Side-chain swaps in a minibinder against an MmcQ-like protein

The target was an MmcQ-like protein from the Bacteroidota/Chlorobiota group.

Target sequence: MNIEELRDFCLSLPGVTEHFPFDETTLVFKVNGKMFALTDLEGPLSVNLKCDPELALELREHYPAVRPGYHMNKQHWNTVDIDGSVSDGLLREWIMISYKLISEKKRKK

Starting binder sequence: SMLEILRELRRLLRERRRAGRASRRHIRELRRTLEAFAPVVDDRTELVYVFASRTLSAASAGRLPSPAFLRAYEAALTESIAREAAAQ

Structure prediction before any mutation:
Amino acid sequence: MNIEELRDFCLSLPGVTEHFPFDETTLVFKVNGKMFALTDLEGPLSVNLKCDPELALELREHYPAVRPGYHMNKQHWNTVDIDGSVSDGLLREWIMISYKLISEKKRKK
Amino acid sequence: SMLEILRELRRLLRERRRAGRASRRHIRELRRTLEAFAPVVDDRTELVYVFASRTLSAASAGRLPSPAFLRAYEAALTESIAREAAAQ
Repeated sequence: MNIEELRDFCLSLPGVTEHFPFDETTLVFKVNGKMFALTDLEGPLSVNLKCDPELALELREHYPAVRPGYHMNKQHWNTVDIDGSVSDGLLREWIMISYKLISEKKRKK
Repeated sequence: SMLEILRELRRLLRERRRAGRASRRHIRELRRTLEAFAPVVDDRTELVYVFASRTLSAASAGRLPSPAFLRAYEAALTESIAREAAAQ
């Protein structure tokens, strides 16, 4: 998965918008005004994704490409290196988990 | 409290902008404030957390973030402080 495929998938999700909150090199995807994904456009491709703390630790244990969220709250965020070691299908699944965690939690309150 | 954390972050940001260079004390205070923020950060303040973490990283490396970054950070803090104060 490259940056254009990542962007296209995130924007295909209902209600998603893209933003450059810091400068032109950091891309943030939001739903309902809340961030669910962050990627830096310079350097090796990676994506920061939210998940429940227990799942976050489990993923880090099982996938070398998954690290504690870089510059993020590490209890709820992982950084996933998009280096070919994780399939596109699995990446889409993890993006969807982050999206649902942000979008569905709001709708159930 | 979230409001106390956000106000402390804004105080530290203003101090950092005035000084041009971060002292060891400033870095320790910013790190401690971020540690207090981590367990209470929520969906509305996640980007403020990223701003603060990147600011700490730059300060630890002896660098000042760009003027545009610092303006965006202060604006985000001001908005979040106003939102938290109104919720009380």

All structures and effects on binding described here were predicted computationally, and none was measured in a laboratory.

1. The first variant swapped binder E to R at position 15, away from the interface, and Y to F at position 49, where tyrosine lay against target H71, M72 and N73. Following these swaps, predicted binding was about unchanged, so the starting design remained the baseline. F49 kept only M72, and binder S53 lost its hydrogen bond to target H71. The tyrosine hydroxyl nevertheless seemed dispensable.

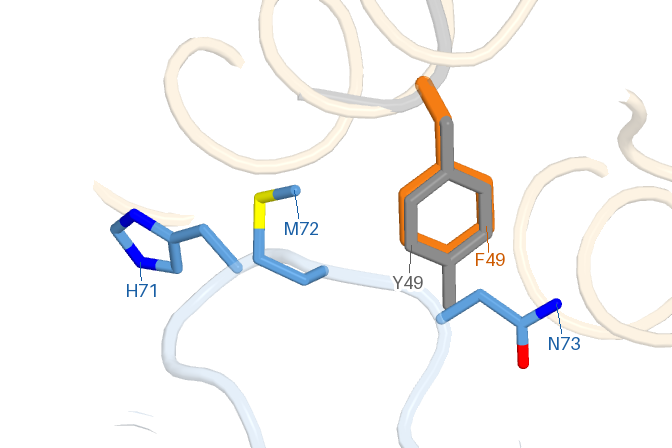
Y to F at position 49, with the old side chain gray, the new one orange, and target H71, M72 and N73 blue. In every panel, a dashed line is a polar contact in that particular model; the discussion ignores those that don't recur across predictions.

2. In helix 3, F went to I at position 51 and R to G at position 54. Both old residues touched target F22, and R54 also met target H71, hydrogen-bonded to T26 and formed a salt bridge with D40. The pair greatly weakened predicted binding. The binder could not be placed reliably, perhaps because it had shed both an aromatic ring and arginine's polar links.

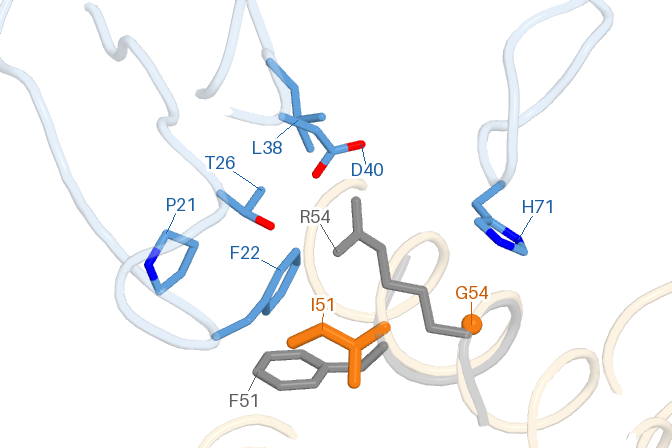
Swaps to I51 and G54, overlaid on the baseline pose near target F22, T26, D40 and H71.

3. This variant changed Y to N at position 49 and R to D at position 54, replacing two neighbors of target H71. The predicted outcome against the baseline was a large loss. No dependable binding geometry emerged. An aspartate near target D40 might have turned attraction into repulsion, though the missing ring could also have mattered.

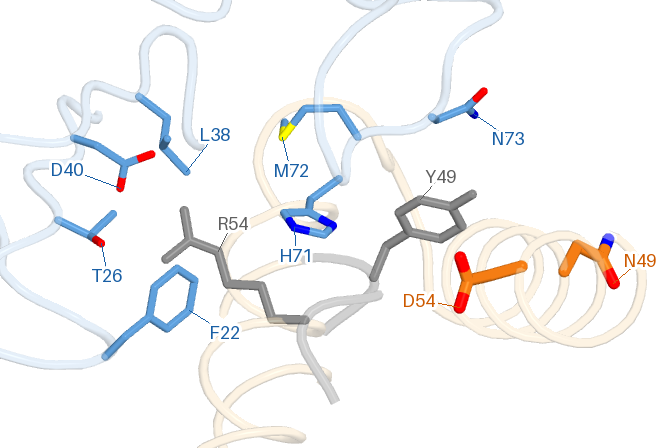
Swaps to N49 and D54, overlaid on the baseline pose near target D40, H71 and M72.

4. Y became K at position 49, beside the target's H71–N73 loop, and V became L at position 50, which had nestled against target F22, L38 and M72. The variant was modelled as a much poorer binder. Its placement was uncertain. Leucine may have crowded a snug hydrophobic site, or lysine may have substituted poorly for a flat ring.

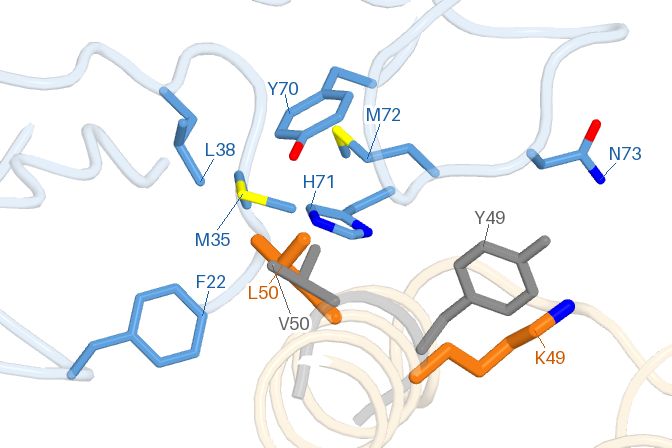
Swaps to K49 and L50, with target F22, L38, H71 and M72.

5. Y to N at position 49 returned, now with E to D at position 46. Binder E46 had formed a salt bridge with target K50, and had both leaned on and hydrogen-bonded to target W77. Following these swaps, the complex showed impaired predicted binding. Without a trustworthy structure, the effects of the shorter acid and the lost ring could not be separated.

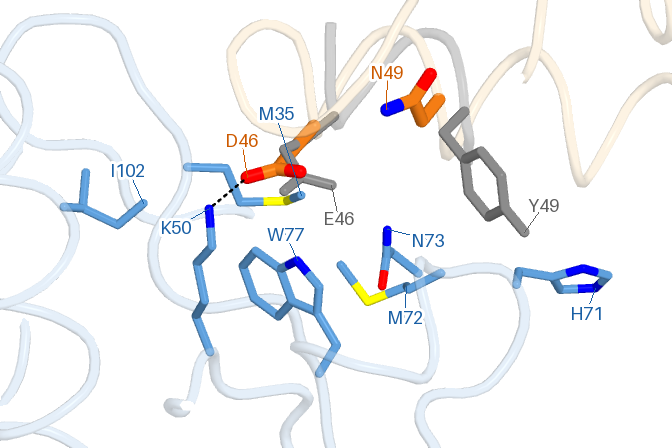
Swaps to D46 and N49, with target K50, M72 and W77.

6. V was swapped to A at position 41, a loop site touching target N73, and F to V at position 69, a helix 4 site touching target F22. This had essentially no effect on computed binding, and the baseline stood. Both smaller residues only grazed their partners, suggesting that these contacts were peripheral.

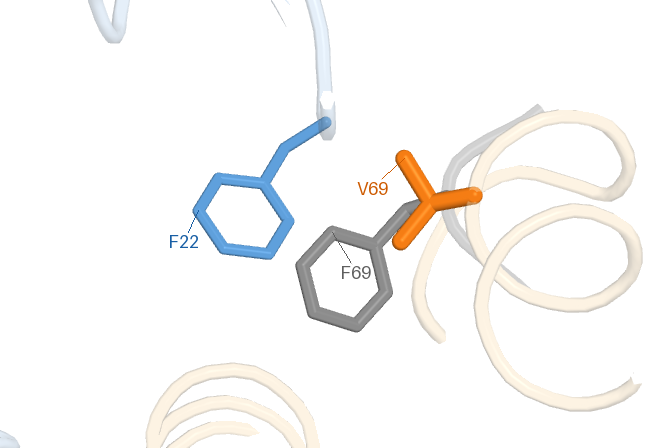
F to V at position 69, with target F22.

7. Two aromatic residues changed: Y to I at position 49, against the target's H71–N73 loop, and F to Y at position 51, against target F22. Relative to the baseline, the predicted result was a heavy loss. The complex had no convincing arrangement. Branched isoleucine may have fitted the loop badly, or the added hydroxyl may have been unwelcome in hydrophobic surroundings.

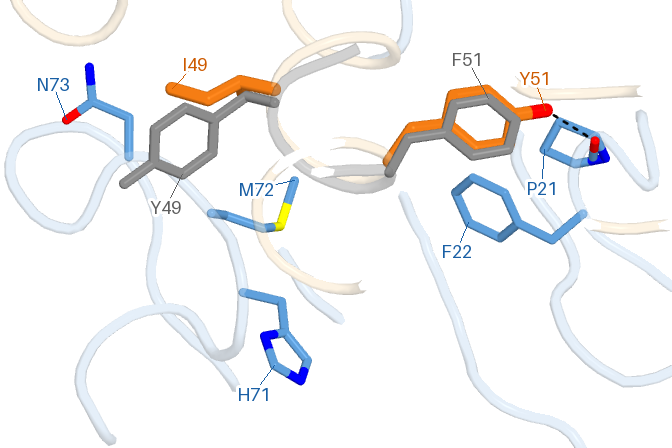
Swaps to I49 and Y51, with target P21, F22 and H71–N73.

8. E to L at position 46, the partner of target K50 and W77, was combined with Y to F at position 49. The variant behaved as a severely compromised binder in the prediction, and its position was unresolved. Since F49 had been tolerated in variant 1, the likelier cause was leucine, whose side chain can form neither a salt bridge nor a hydrogen bond.

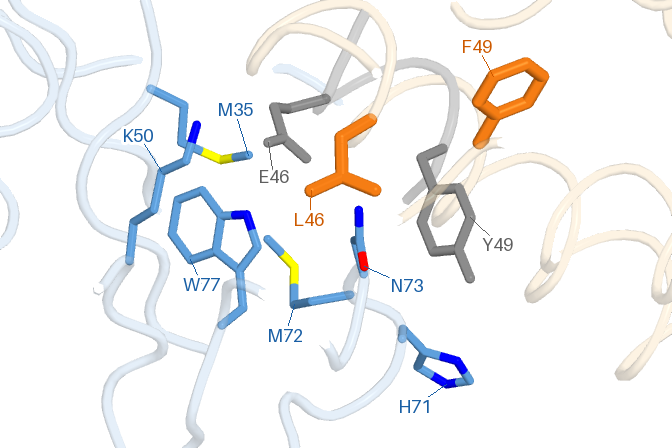
Swaps to L46 and F49, overlaid on the baseline pose near target K50, M72 and W77.

9. Next came E to D at position 46, facing target K50 and W77, and Y to G at position 49, facing the target's H71–N73 loop. Following the swaps, modelled binding was weaker. The binder shifted, with D46 just brushing target M35 and G49 just brushing target H71. Binder A38 and V41 lost hold of target N73, and binder D43 no longer rested against target K34. The ring at 49 may have helped seat the binder.

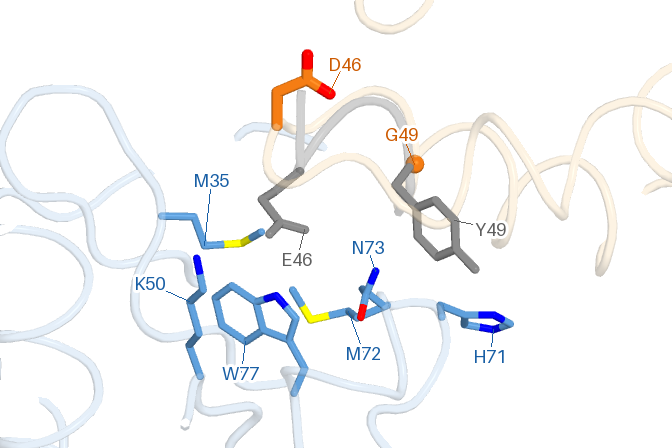
Swaps to D46 and G49, with target M35, K50, H71 and W77.

10. Y went to L at position 49, beside target H71–N73, and R to S at position 54, which had reached target F22, T26, D40 and H71. The pair weakened predicted binding. No reliable contacts could be read, but serine was probably too short to replace arginine, and leucine offered no aromatic face.

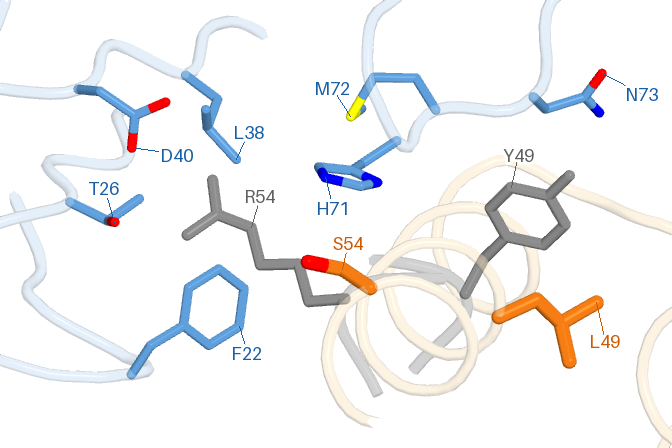
Swaps to L49 and S54, overlaid on the baseline pose near target F22, T26, H71 and M72.

11. The swaps were V to Y at position 41, which had touched target N73, and S to L at position 57, which had skimmed target H71. The computed outcome against the baseline was a large loss. The binder found no well-defined seat, possibly because one or both larger side chains lacked room beside that target loop.

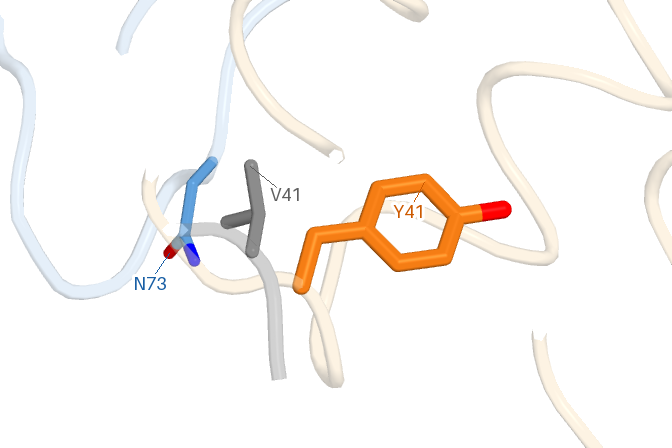
V to Y at position 41, with target N73.

12. Y became H at position 49, along target H71–N73, and F became D at position 69, next to target F22. The variant was predicted to be a poorer binder. H49 retained only M72, binder S53 lost its hydrogen bond to target H71, and D69 lay near target D23. Variant 1 had tolerated the same losses at the loop, so repulsion between the two acids was a plausible contributor.

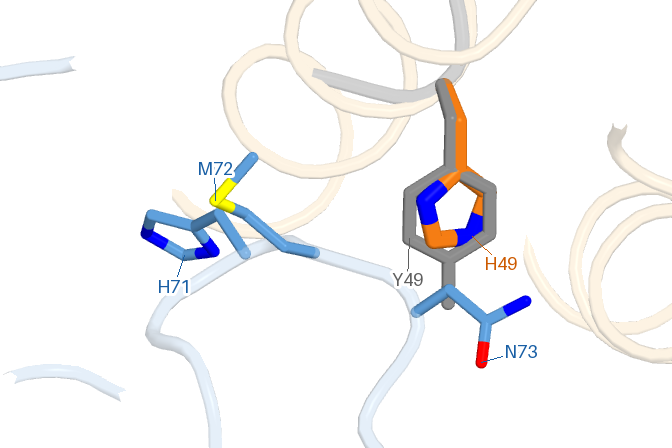
Y to H at position 49, with target H71, M72 and N73.

13. L was swapped to I at position 47, which had touched target P21, F22 and M35, and A to E at position 58, which had no lasting target contact. Following these swaps, the complex showed improved predicted binding, and this variant became the baseline. I47 kept P21 and F22, while E58 stayed unengaged. Binder D43 gained contact with target I102, and binder R54 lost its bridge to target D40. A subtle reseating may have helped, but the contacts did not clearly explain the gain or single out either swap.

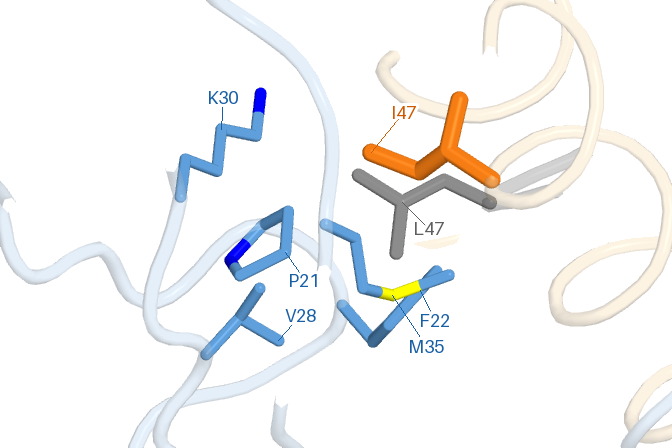
L to I at position 47, with target P21, F22 and M35.

14. On the new baseline, R went to K at position 44, a loop site grazing target K34, and V to E at position 50, which lay against target F22 and M72. The pair sharply weakened computed binding. K44 made no consistent contact, and E50 met target F22, H71 and M72. Binder I47 lost target P21, and binder Y49 lost target H71. Placing a charge in a hydrophobic patch was the likely cost.

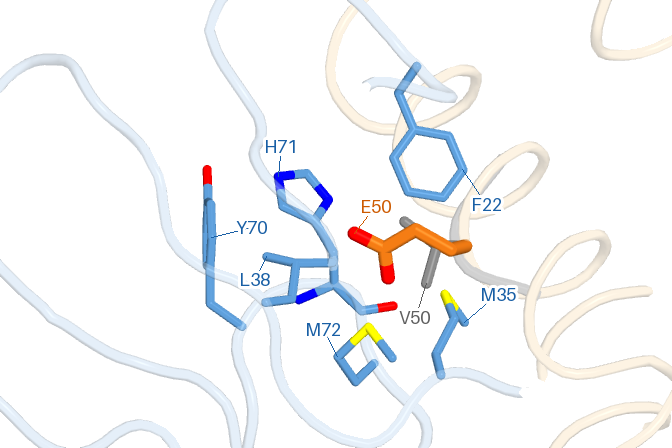
V to E at position 50, with target F22, H71 and M72.

15. This variant paired E to D at position 46, the partner of target K50 and W77, with Y to F at position 49, against target H71–N73. The predicted outcome against the baseline was a large gain, and both swaps were carried forward. Each new residue kept its predecessor's interactions, so the contacts alone did not explain the gain. D46 had fared worse alongside N49 or G49, suggesting that the shorter acid needed a ring at 49, although the swaps from variant 13 may also have mattered.

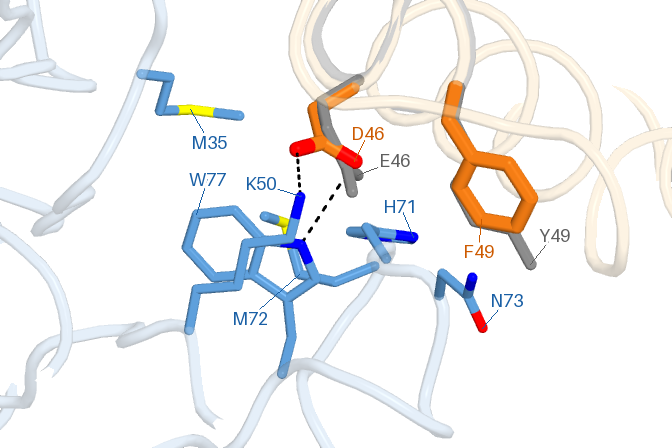
Swaps to D46 and F49, with target K50, H71–N73 and W77.

16. S became A at position 57, in faint contact with target H71, and Y became F at binder position 73, off the interface in helix 4. The variant was modelled as roughly equivalent to the baseline and was not kept. A57 still skimmed H71 and F73 stayed clear, so neither hydroxyl appeared important.

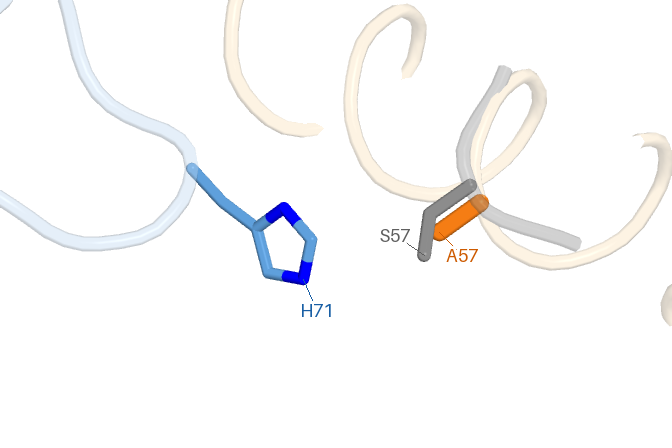
S to A at position 57, with target H71.

17. V went to A at position 41, beside target N73, and F to L at position 51, beside target F22. Following these swaps, predicted binding was impaired. A41 scarcely reached N73, and although L51 still met F22, binder R54 lost that contact and binder F49 lost target H71. A41 had been tolerated in variant 6, on an earlier baseline, which pointed tentatively to the missing ring at 51.

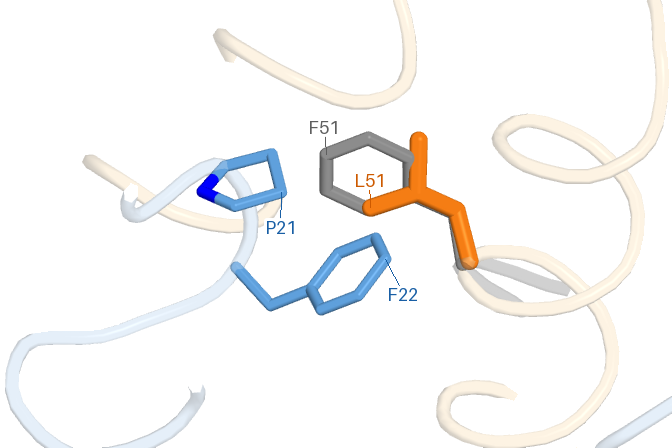
F to L at position 51, with target P21 and F22.

The best design was variant 15, predicted to bind far better than the start. It carried E to D at position 46, L to I at position 47, Y to F at position 49 and A to E at position 58.

Final binder sequence: SMLEILRELRRLLRERRRAGRASRRHIRELRRTLEAFAPVVDDRTDIVFVFASRTLSEASAGRLPSPAFLRAYEAALTESIAREAAAQ

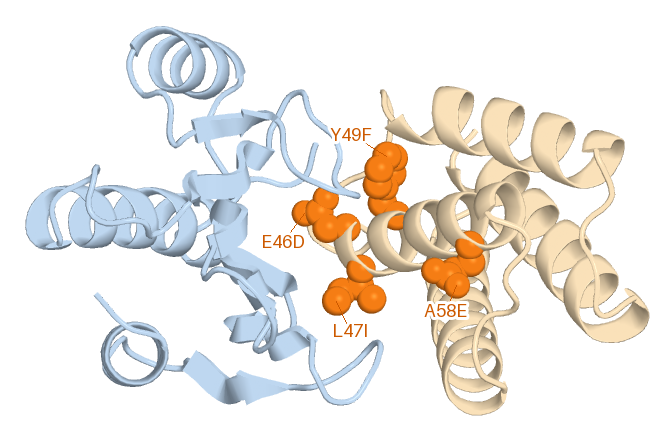
The final complex, with the target pale blue, the binder pale orange and the side chains that differ from the start as orange spheres.

The predictions favored an interface carried by binder helix 3. They favored an acid at 46 for target K50 and W77, best as aspartate paired with phenylalanine at 49 along the target's H71–N73 loop. Around target F22, they favored isoleucine at 47 (tried only with E58), compact valine at 50 and phenylalanine at 51. The best design also kept binder S53 hydrogen-bonded to target H71, binder D43 paired with target K50, and binder R54 reaching target F22, D23, T26 and H71.

The predictions disfavored variants with a nonpolar residue at 46, a nonaromatic one at 49, extra bulk or charge at 50, a replacement for R54, bulky residues at 41 and 57 together, or an acid at 69 near target D23. Because every swap came with a partner, these preferences remained inferences.